# A minibinder against a bacterial response regulator

The target is a response regulator, or possibly one domain of it, from an Anaerolineae bacterium: MIRRILIVDDDPDILLLLTRSLTLVGPDYQLEVCQSGTEALTLGQIRPFDLVISDYSMDDLNGLQLASKLKERQPELKVILMSGNGYAGLAQKTAEAGLNGFISKPFKLAKVFETVRAVLEA

The starting binder is a helical design of 67 residues: SPRREREERLAARFVELIRELGLPRSVLLMFGLTEEEVEAVQRHRGSPAARRIERAAARRLVEAALQ

In silico complex, binder last:
Amino acid sequence: MIRRILIVDDDPDILLLLTRSLTLVGPDYQLEVCQSGTEALTLGQIRPFDLVISDYSMDDLNGLQLASKLKERQPELKVILMSGNGYAGLAQKTAEAGLNGFISKPFKLAKVFETVRAVLEA
Amino acid sequence: SPRREREERLAARFVELIRELGLPRSVLLMFGLTEEEVEAVQRHRGSPAARRIERAAARRLVEAALQ
Repeated sequence: MIRRILIVDDDPDILLLLTRSLTLVGPDYQLEVCQSGTEALTLGQIRPFDLVISDYSMDDLNGLQLASKLKERQPELKVILMSGNGYAGLAQKTAEAGLNGFISKPFKLAKVFETVRAVLEA
Repeated sequence: SPRREREERLAARFVELIRELGLPRSVLLMFGLTEEEVEAVQRHRGSPAARRIERAAARRLVEAALQ
């Protein structure tokens, strides 16, 4: 079963790392990437995704705003937020918004793999 | 066994990725290397000892990913 995953982060090194590593552990994962919330929103209006993995801290649209807008079109969309330190209560806000996972930065790839698998298999 | 062969092939691909990315210590930590392992890999880049550390980390990562 093909799982379509969108990764949103303004750091190209994070996009490369996650794309390459997730492709290796999930041969049925189809990865797309973009560097902004606005671009991610445009992609979500063109085609559906099974999962969006998004950084919270983005200049144009933060990850919670992006998730809310994407779920207007896809209410069942699974969303994992990623965030660094300094955003107190964000993990709780993520859960309160009905989102499916939260990964704090810096992260280990093993935690990313575990979280993605758990969210997609739920 | 087919499963063990898959795991070794996948670990080899992660070793290739670590080397290809050539990334700062933060990425090595994301791969699951300990602070001590990162120091050793960066100090002795390309040595047999560094390559053993990279393979061990890749095997740990694969084991976690496939459970």

The site spans two target helices and a loop. Target L16, L17, L24, V25, F107, L109 and F113 form a hydrophobic surface bordered by charged residues, and the binder covers it with helices 1, 2 and 4.

All structures here are models, and every verdict on binding is computed from them rather than measured. Each trial mutates the incumbent, the best binder so far.

## Helices 1 and 4

Trial 1 is L21A/A65K. Binder L21 touches target L16, while binder A65 rests against target V25 and F113 and hydrogen-bonds through its backbone to target R117. With this pair, the binder is predicted to end up binding far worse. It cannot be placed reliably on the target. Alanine may give up useful packing, and lysine may crowd a hydrophobic spot.

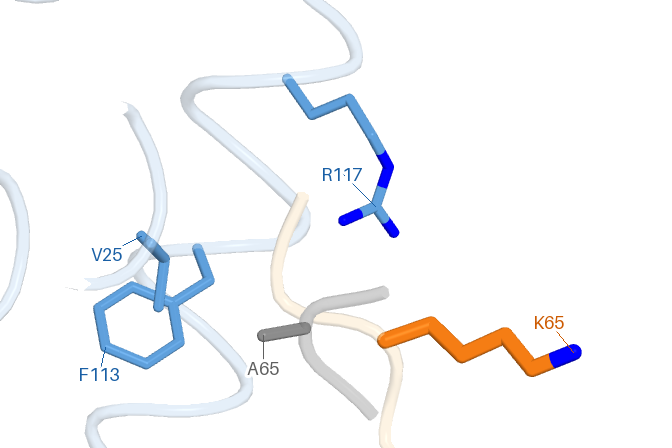
A65K overlaid on the earlier pose near target V25, F113 and R117, with the old side chain gray, the new one orange and target residues blue. These views use one predicted model apiece and draw its polar contacts as dashes; a bond that most other predictions lack is treated as absent in the text.

Trial 2 is R19E/A64R. Binder R19, on helix 1, has no persistent target contact, and A64, on helix 4, only grazes target A110 and R117. Following these mutations, the binder is expected to bind more tightly, and it becomes the incumbent. R64 lies against target A110 and forms a salt bridge with target E114. Binder E19 stays out of contact, and binder M30 loses target I14. The new ion pair is the likeliest benefit, although neither mutation is tested alone.

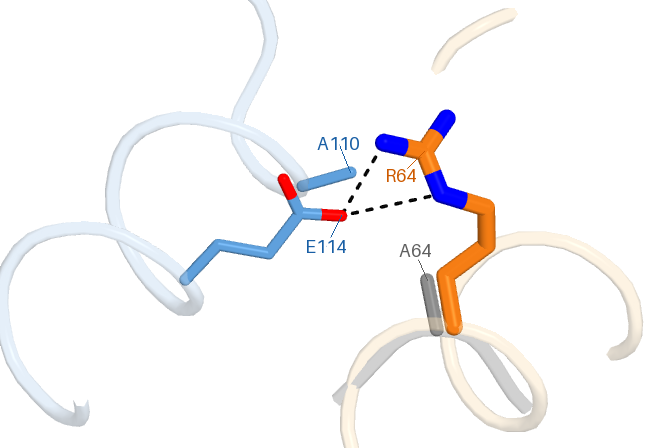
A64R beside target A110 and E114.

Trial 3, R13L/R64Y, replaces a helix 1 arginine touching target L24 and the arginine now paired with target E114. For this variant, predicted affinity declines sharply, and no dependable pose emerges. Tyrosine cannot keep the salt bridge, which may account for part of the loss.

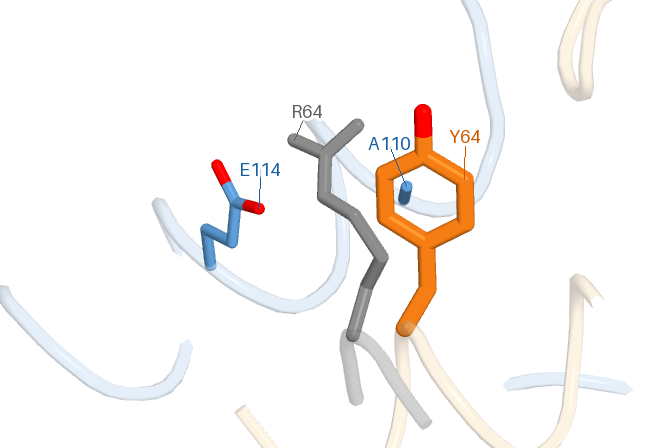
R64Y overlaid on the earlier pose near target A110 and E114.

## Helices 1 and 2

Trial 4 is F14R/L21F, both on helix 1. Binder F14 sits among target S21, L24, V25 and F113, and binder L21 meets target L16. The binder ends up with much worse predicted binding and an uncertain position. Burying arginine's charge in a mostly nonpolar pocket is probably costly, though the bulkier residue at 21 may contribute.

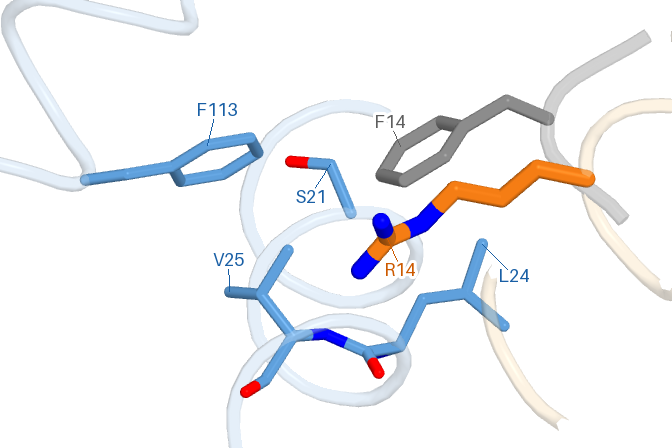
F14R overlaid on the earlier pose among target S21, L24, V25 and F113.

Trial 5, F14H/L29E, changes the same phenylalanine and a helix 2 leucine whose backbone hydrogen-bonds to target K108. After these changes, the binder is expected to bind far less tightly. H14 retains only target L24, E29 just brushes target K108, and binder L17 shifts from target S21 to target L17. The smaller, more polar histidine seems to fill the pocket poorly.

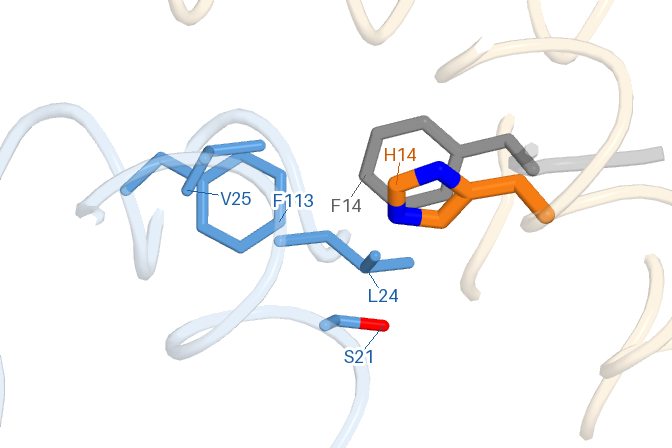
F14H among target S21, L24, V25 and F113.

Trial 6 is L21T/F31W. Binder L21 contacts target L16, and F31, on helix 2, contacts target L17 and L109. Computed affinity falls steeply. T21 makes no lasting contact, W31 keeps both partners, and binder M30 regains target I14. Threonine is plausibly too short to reach the target, but tryptophan's bulk could also cost something.

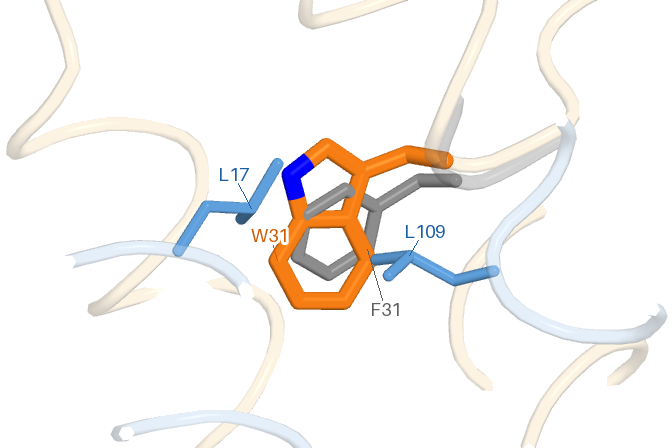
F31W beside target L17 and L109.

Trial 7, L21P/M30A, replaces that leucine again, along with a helix 2 methionine that touches target F107 and shares a backbone hydrogen bond with target L109. As for this pair, modelled binding ends up far worse, with no trustworthy pose. Proline lacks a backbone amide hydrogen and may distort helix 1.

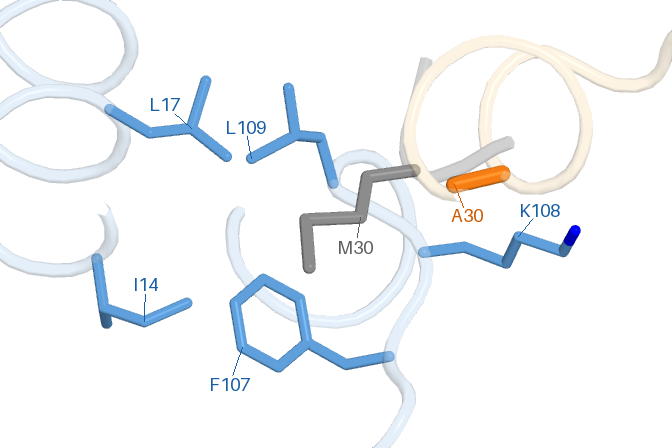
M30A overlaid on the earlier pose near target I14, L17, F107 and L109.

Trial 8 is E20Y/V27L. Binder E20, on helix 1, forms a salt bridge with target R20, and V27, on helix 2, lightly touches target L17. Following these mutations, the binder is predicted to hold much less tightly. Its placement is unresolved, but losing the acidic partner of target R20 is a reasonable explanation.

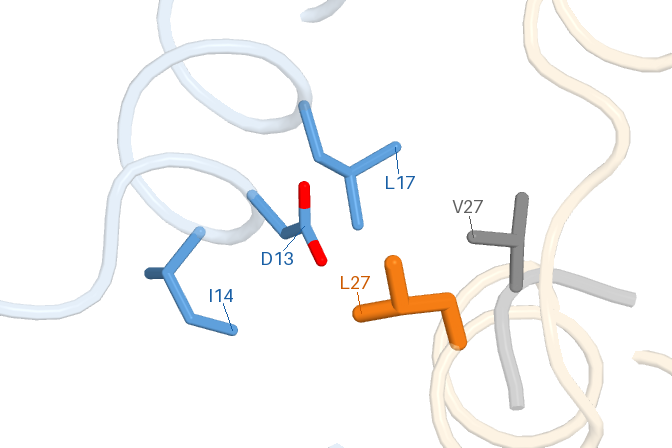
V27L near target D13, I14 and L17.

## The hydrophobic surface and its rim

Trial 9 is R13S/L61M. Binder R13 touches target L24, and L61, on helix 4, nestles against target L109, A110 and F113. For this variant, predicted affinity declines. Both new residues keep the same partners, so the contacts do not explain the result.

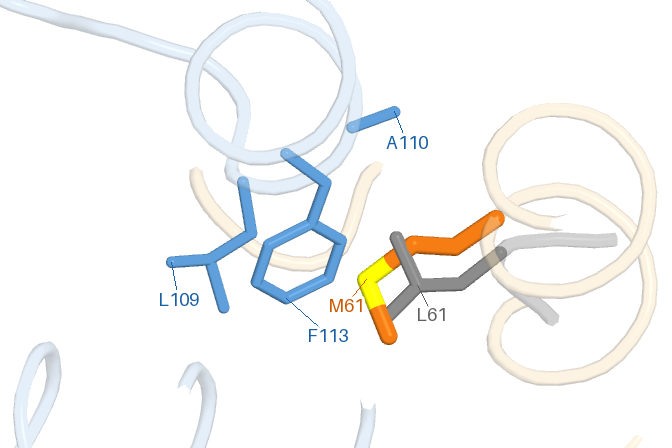
L61M against target L109, A110 and F113.

Trial 10, L21D/M30V, changes the side chains touching target L16 and F107, respectively. The binder ends up binding far worse in the prediction, without a well-defined pose. Aspartate brings charge to a nonpolar contact and beta-branched valine is a poor helix former, so either could be responsible.

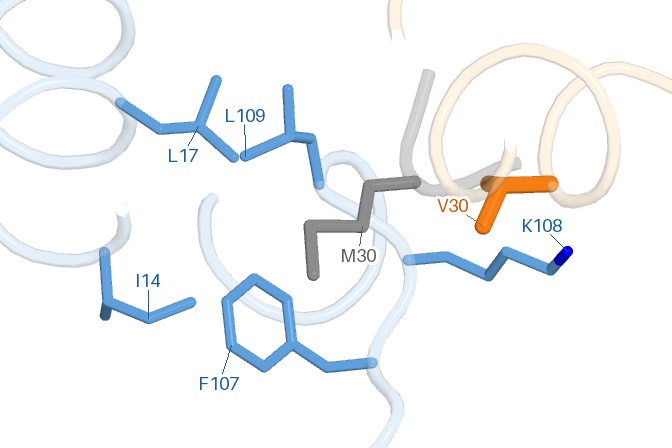
M30V overlaid on the earlier pose near target I14, L17, F107 and L109.

Trial 11, E20Y/A65E, replaces the partner of target R20 and the alanine facing target V25 and F113. With these mutations, the binder is expected to bind much less tightly, and its contacts cannot be assigned reliably. It probably suffers from the missing salt bridge, from a carboxylate against hydrophobic residues, or from both.

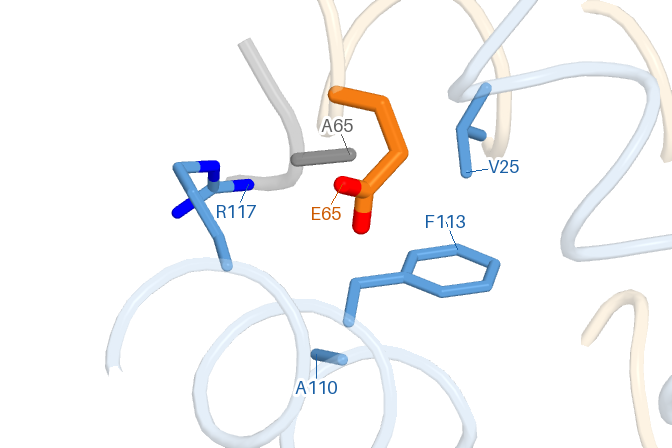
A65E near target V25, A110, F113 and R117.

Trial 12 is L10F/E20Q, both on helix 1. Binder L10 leans on target L24, and binder E20 pairs with target R20. Modelled affinity drops greatly, and no convincing pose is found. Glutamine has glutamate's size without its charge, which again suggests that the salt bridge matters, although F10 might also fit badly.

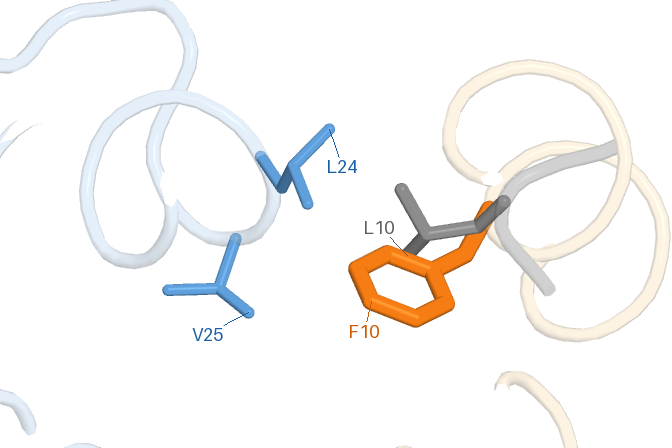
L10F beside target L24 and V25.

Trial 13, F14L/L17K, changes the phenylalanine in the pocket by target F113 and a helix 1 leucine lying across target R20 and S21. As for this variant, predicted binding ends up far worse, and its position is uncertain. Leucine may underfill the pocket, while lysine may be repelled by target R20.

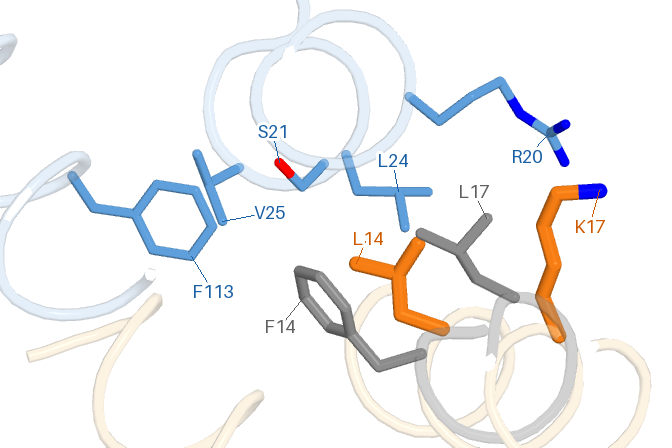
F14L/L17K overlaid on the earlier pose near target R20, S21, L24, V25 and F113.

## The binder loop and its flanking helices

Trial 14 is P24K/M30A. Binder P24, in the loop after helix 1, has no stable target contact, while binder M30 meets target F107 and the backbone of target L109. Following these mutations, the binder is predicted to bind more tightly, and both are carried forward. K24 forms a salt bridge with target D13, and A30 preserves both of methionine's interactions. Target L17 gains contact with binder L21 and loses it with binder F31. The added ion pair plausibly helps. The result also suggests that proline was the main problem in trial 7, which shared M30A.

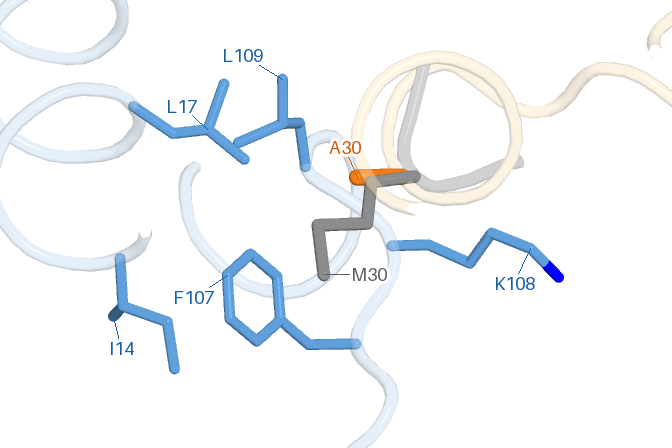
M30A near target I14, L17, F107 and L109.

Trial 15, L10I/R13E, changes two helix 1 residues that touch target L24. For this variant, computed affinity improves, making it the incumbent. Both new residues still touch target L24. Binder L17 trades target S21 for target L16 and L17, and binder E20 also reaches target L16. Helix 1 may be seated better, and glutamate may suit the nearby target R20, although E13 shows no salt bridge to it.

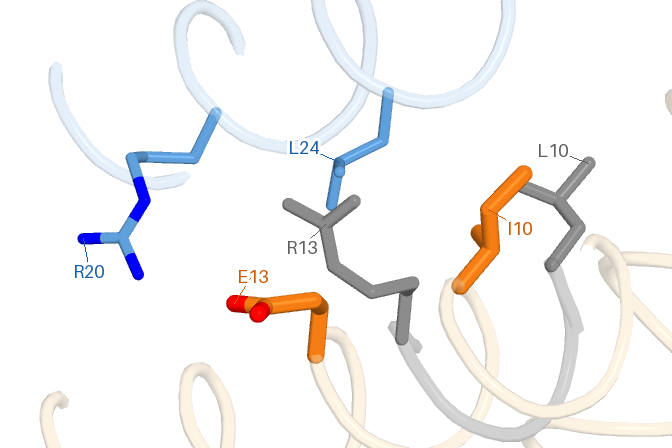
L10I/R13E near target R20 and L24.

Trial 16 is F14M/L21Y. In the incumbent, F14 contacts target S21, L24 and F113, and L21 contacts target D13, L16 and L17. The binder ends up with worse predicted binding. Both positions keep their partners, and Y21 adds hydrogen bonds to the backbone of target D13 and L17. Binder L17 regains target S21, and the backbone of binder Q67 bonds to target R117, but binder L17 and E20 both lose target L16. The added bonds perhaps fail to repay the loss of that packing and of the ring at 14.

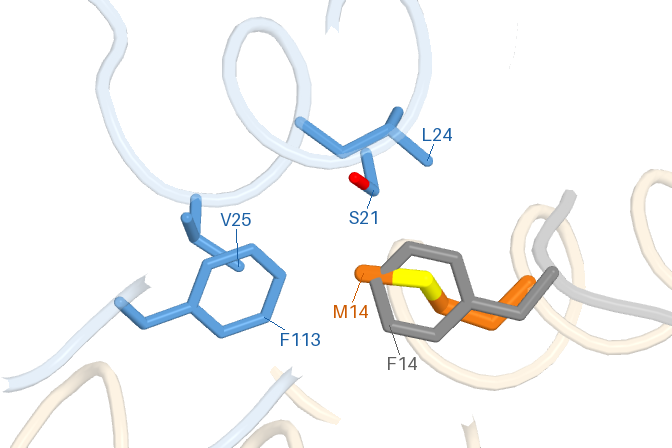
F14M among target S21, L24, V25 and F113.

Trial 17 is A30Y/F31Y, on helix 2. Binder A30 meets target F107 and the backbone of target L109, while binder F31 touches target L109 and, once again, target L17. After these mutations, the binder is expected to bind far less tightly. Both tyrosines keep those contacts and Y30 adds target I14, L17 and P106, but the backbone bond from binder L29 to target K108 disappears. The extra bulk may displace helix 2, or the hydroxyl of Y31 may be costly to bury.

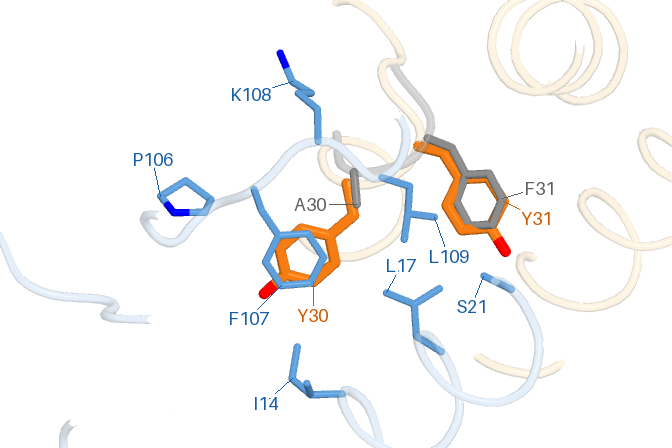
A30Y/F31Y near target I14, L17, P106, F107, K108 and L109.

## The interface as a whole

The best design is the trial 15 incumbent, L10I/R13E/R19E/P24K/M30A/A64R: SPRREREERIAAEFVELIEELGLKRSVLLAFGLTEEEVEAVQRHRGSPAARRIERAAARRLVERALQ

It is predicted to bind far better than the starting design, and its interface is modelled with confidence.

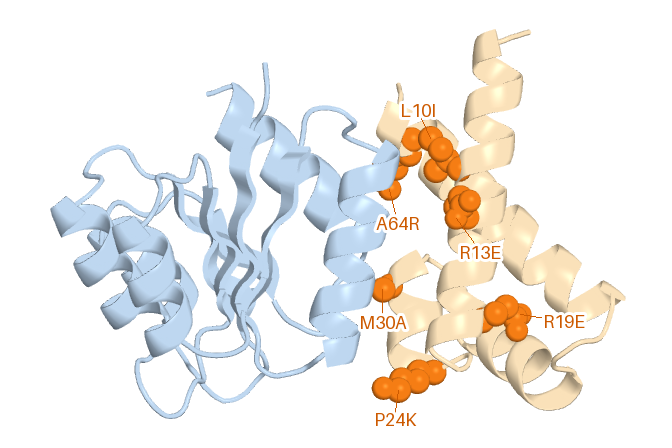
The final complex, with the target pale blue, the binder pale orange and side chains that differ from the start as orange spheres.

Because the mutations come in pairs, preferences at single positions are inferences. The predictions favor a hydrophobic center built from binder F14, L17, L21, F31 and L61, with I10 against target L24. Phenylalanine at 14 and leucine at 21 stand out, since every variant replacing either fares worse. Alanine suits binder position 65 and suffices at 30, where helix 2 makes backbone hydrogen bonds to the target's K108 and L109.

Around that center, the predictions favor complementary charges: binder E20 with target R20, binder K24 with target D13, and binder R64 with target E114. They argue against removing the charges at binder positions 20 and 64, adding charge at 14, 17, 21 or 65, putting proline at 21, or placing tyrosines at both 30 and 31.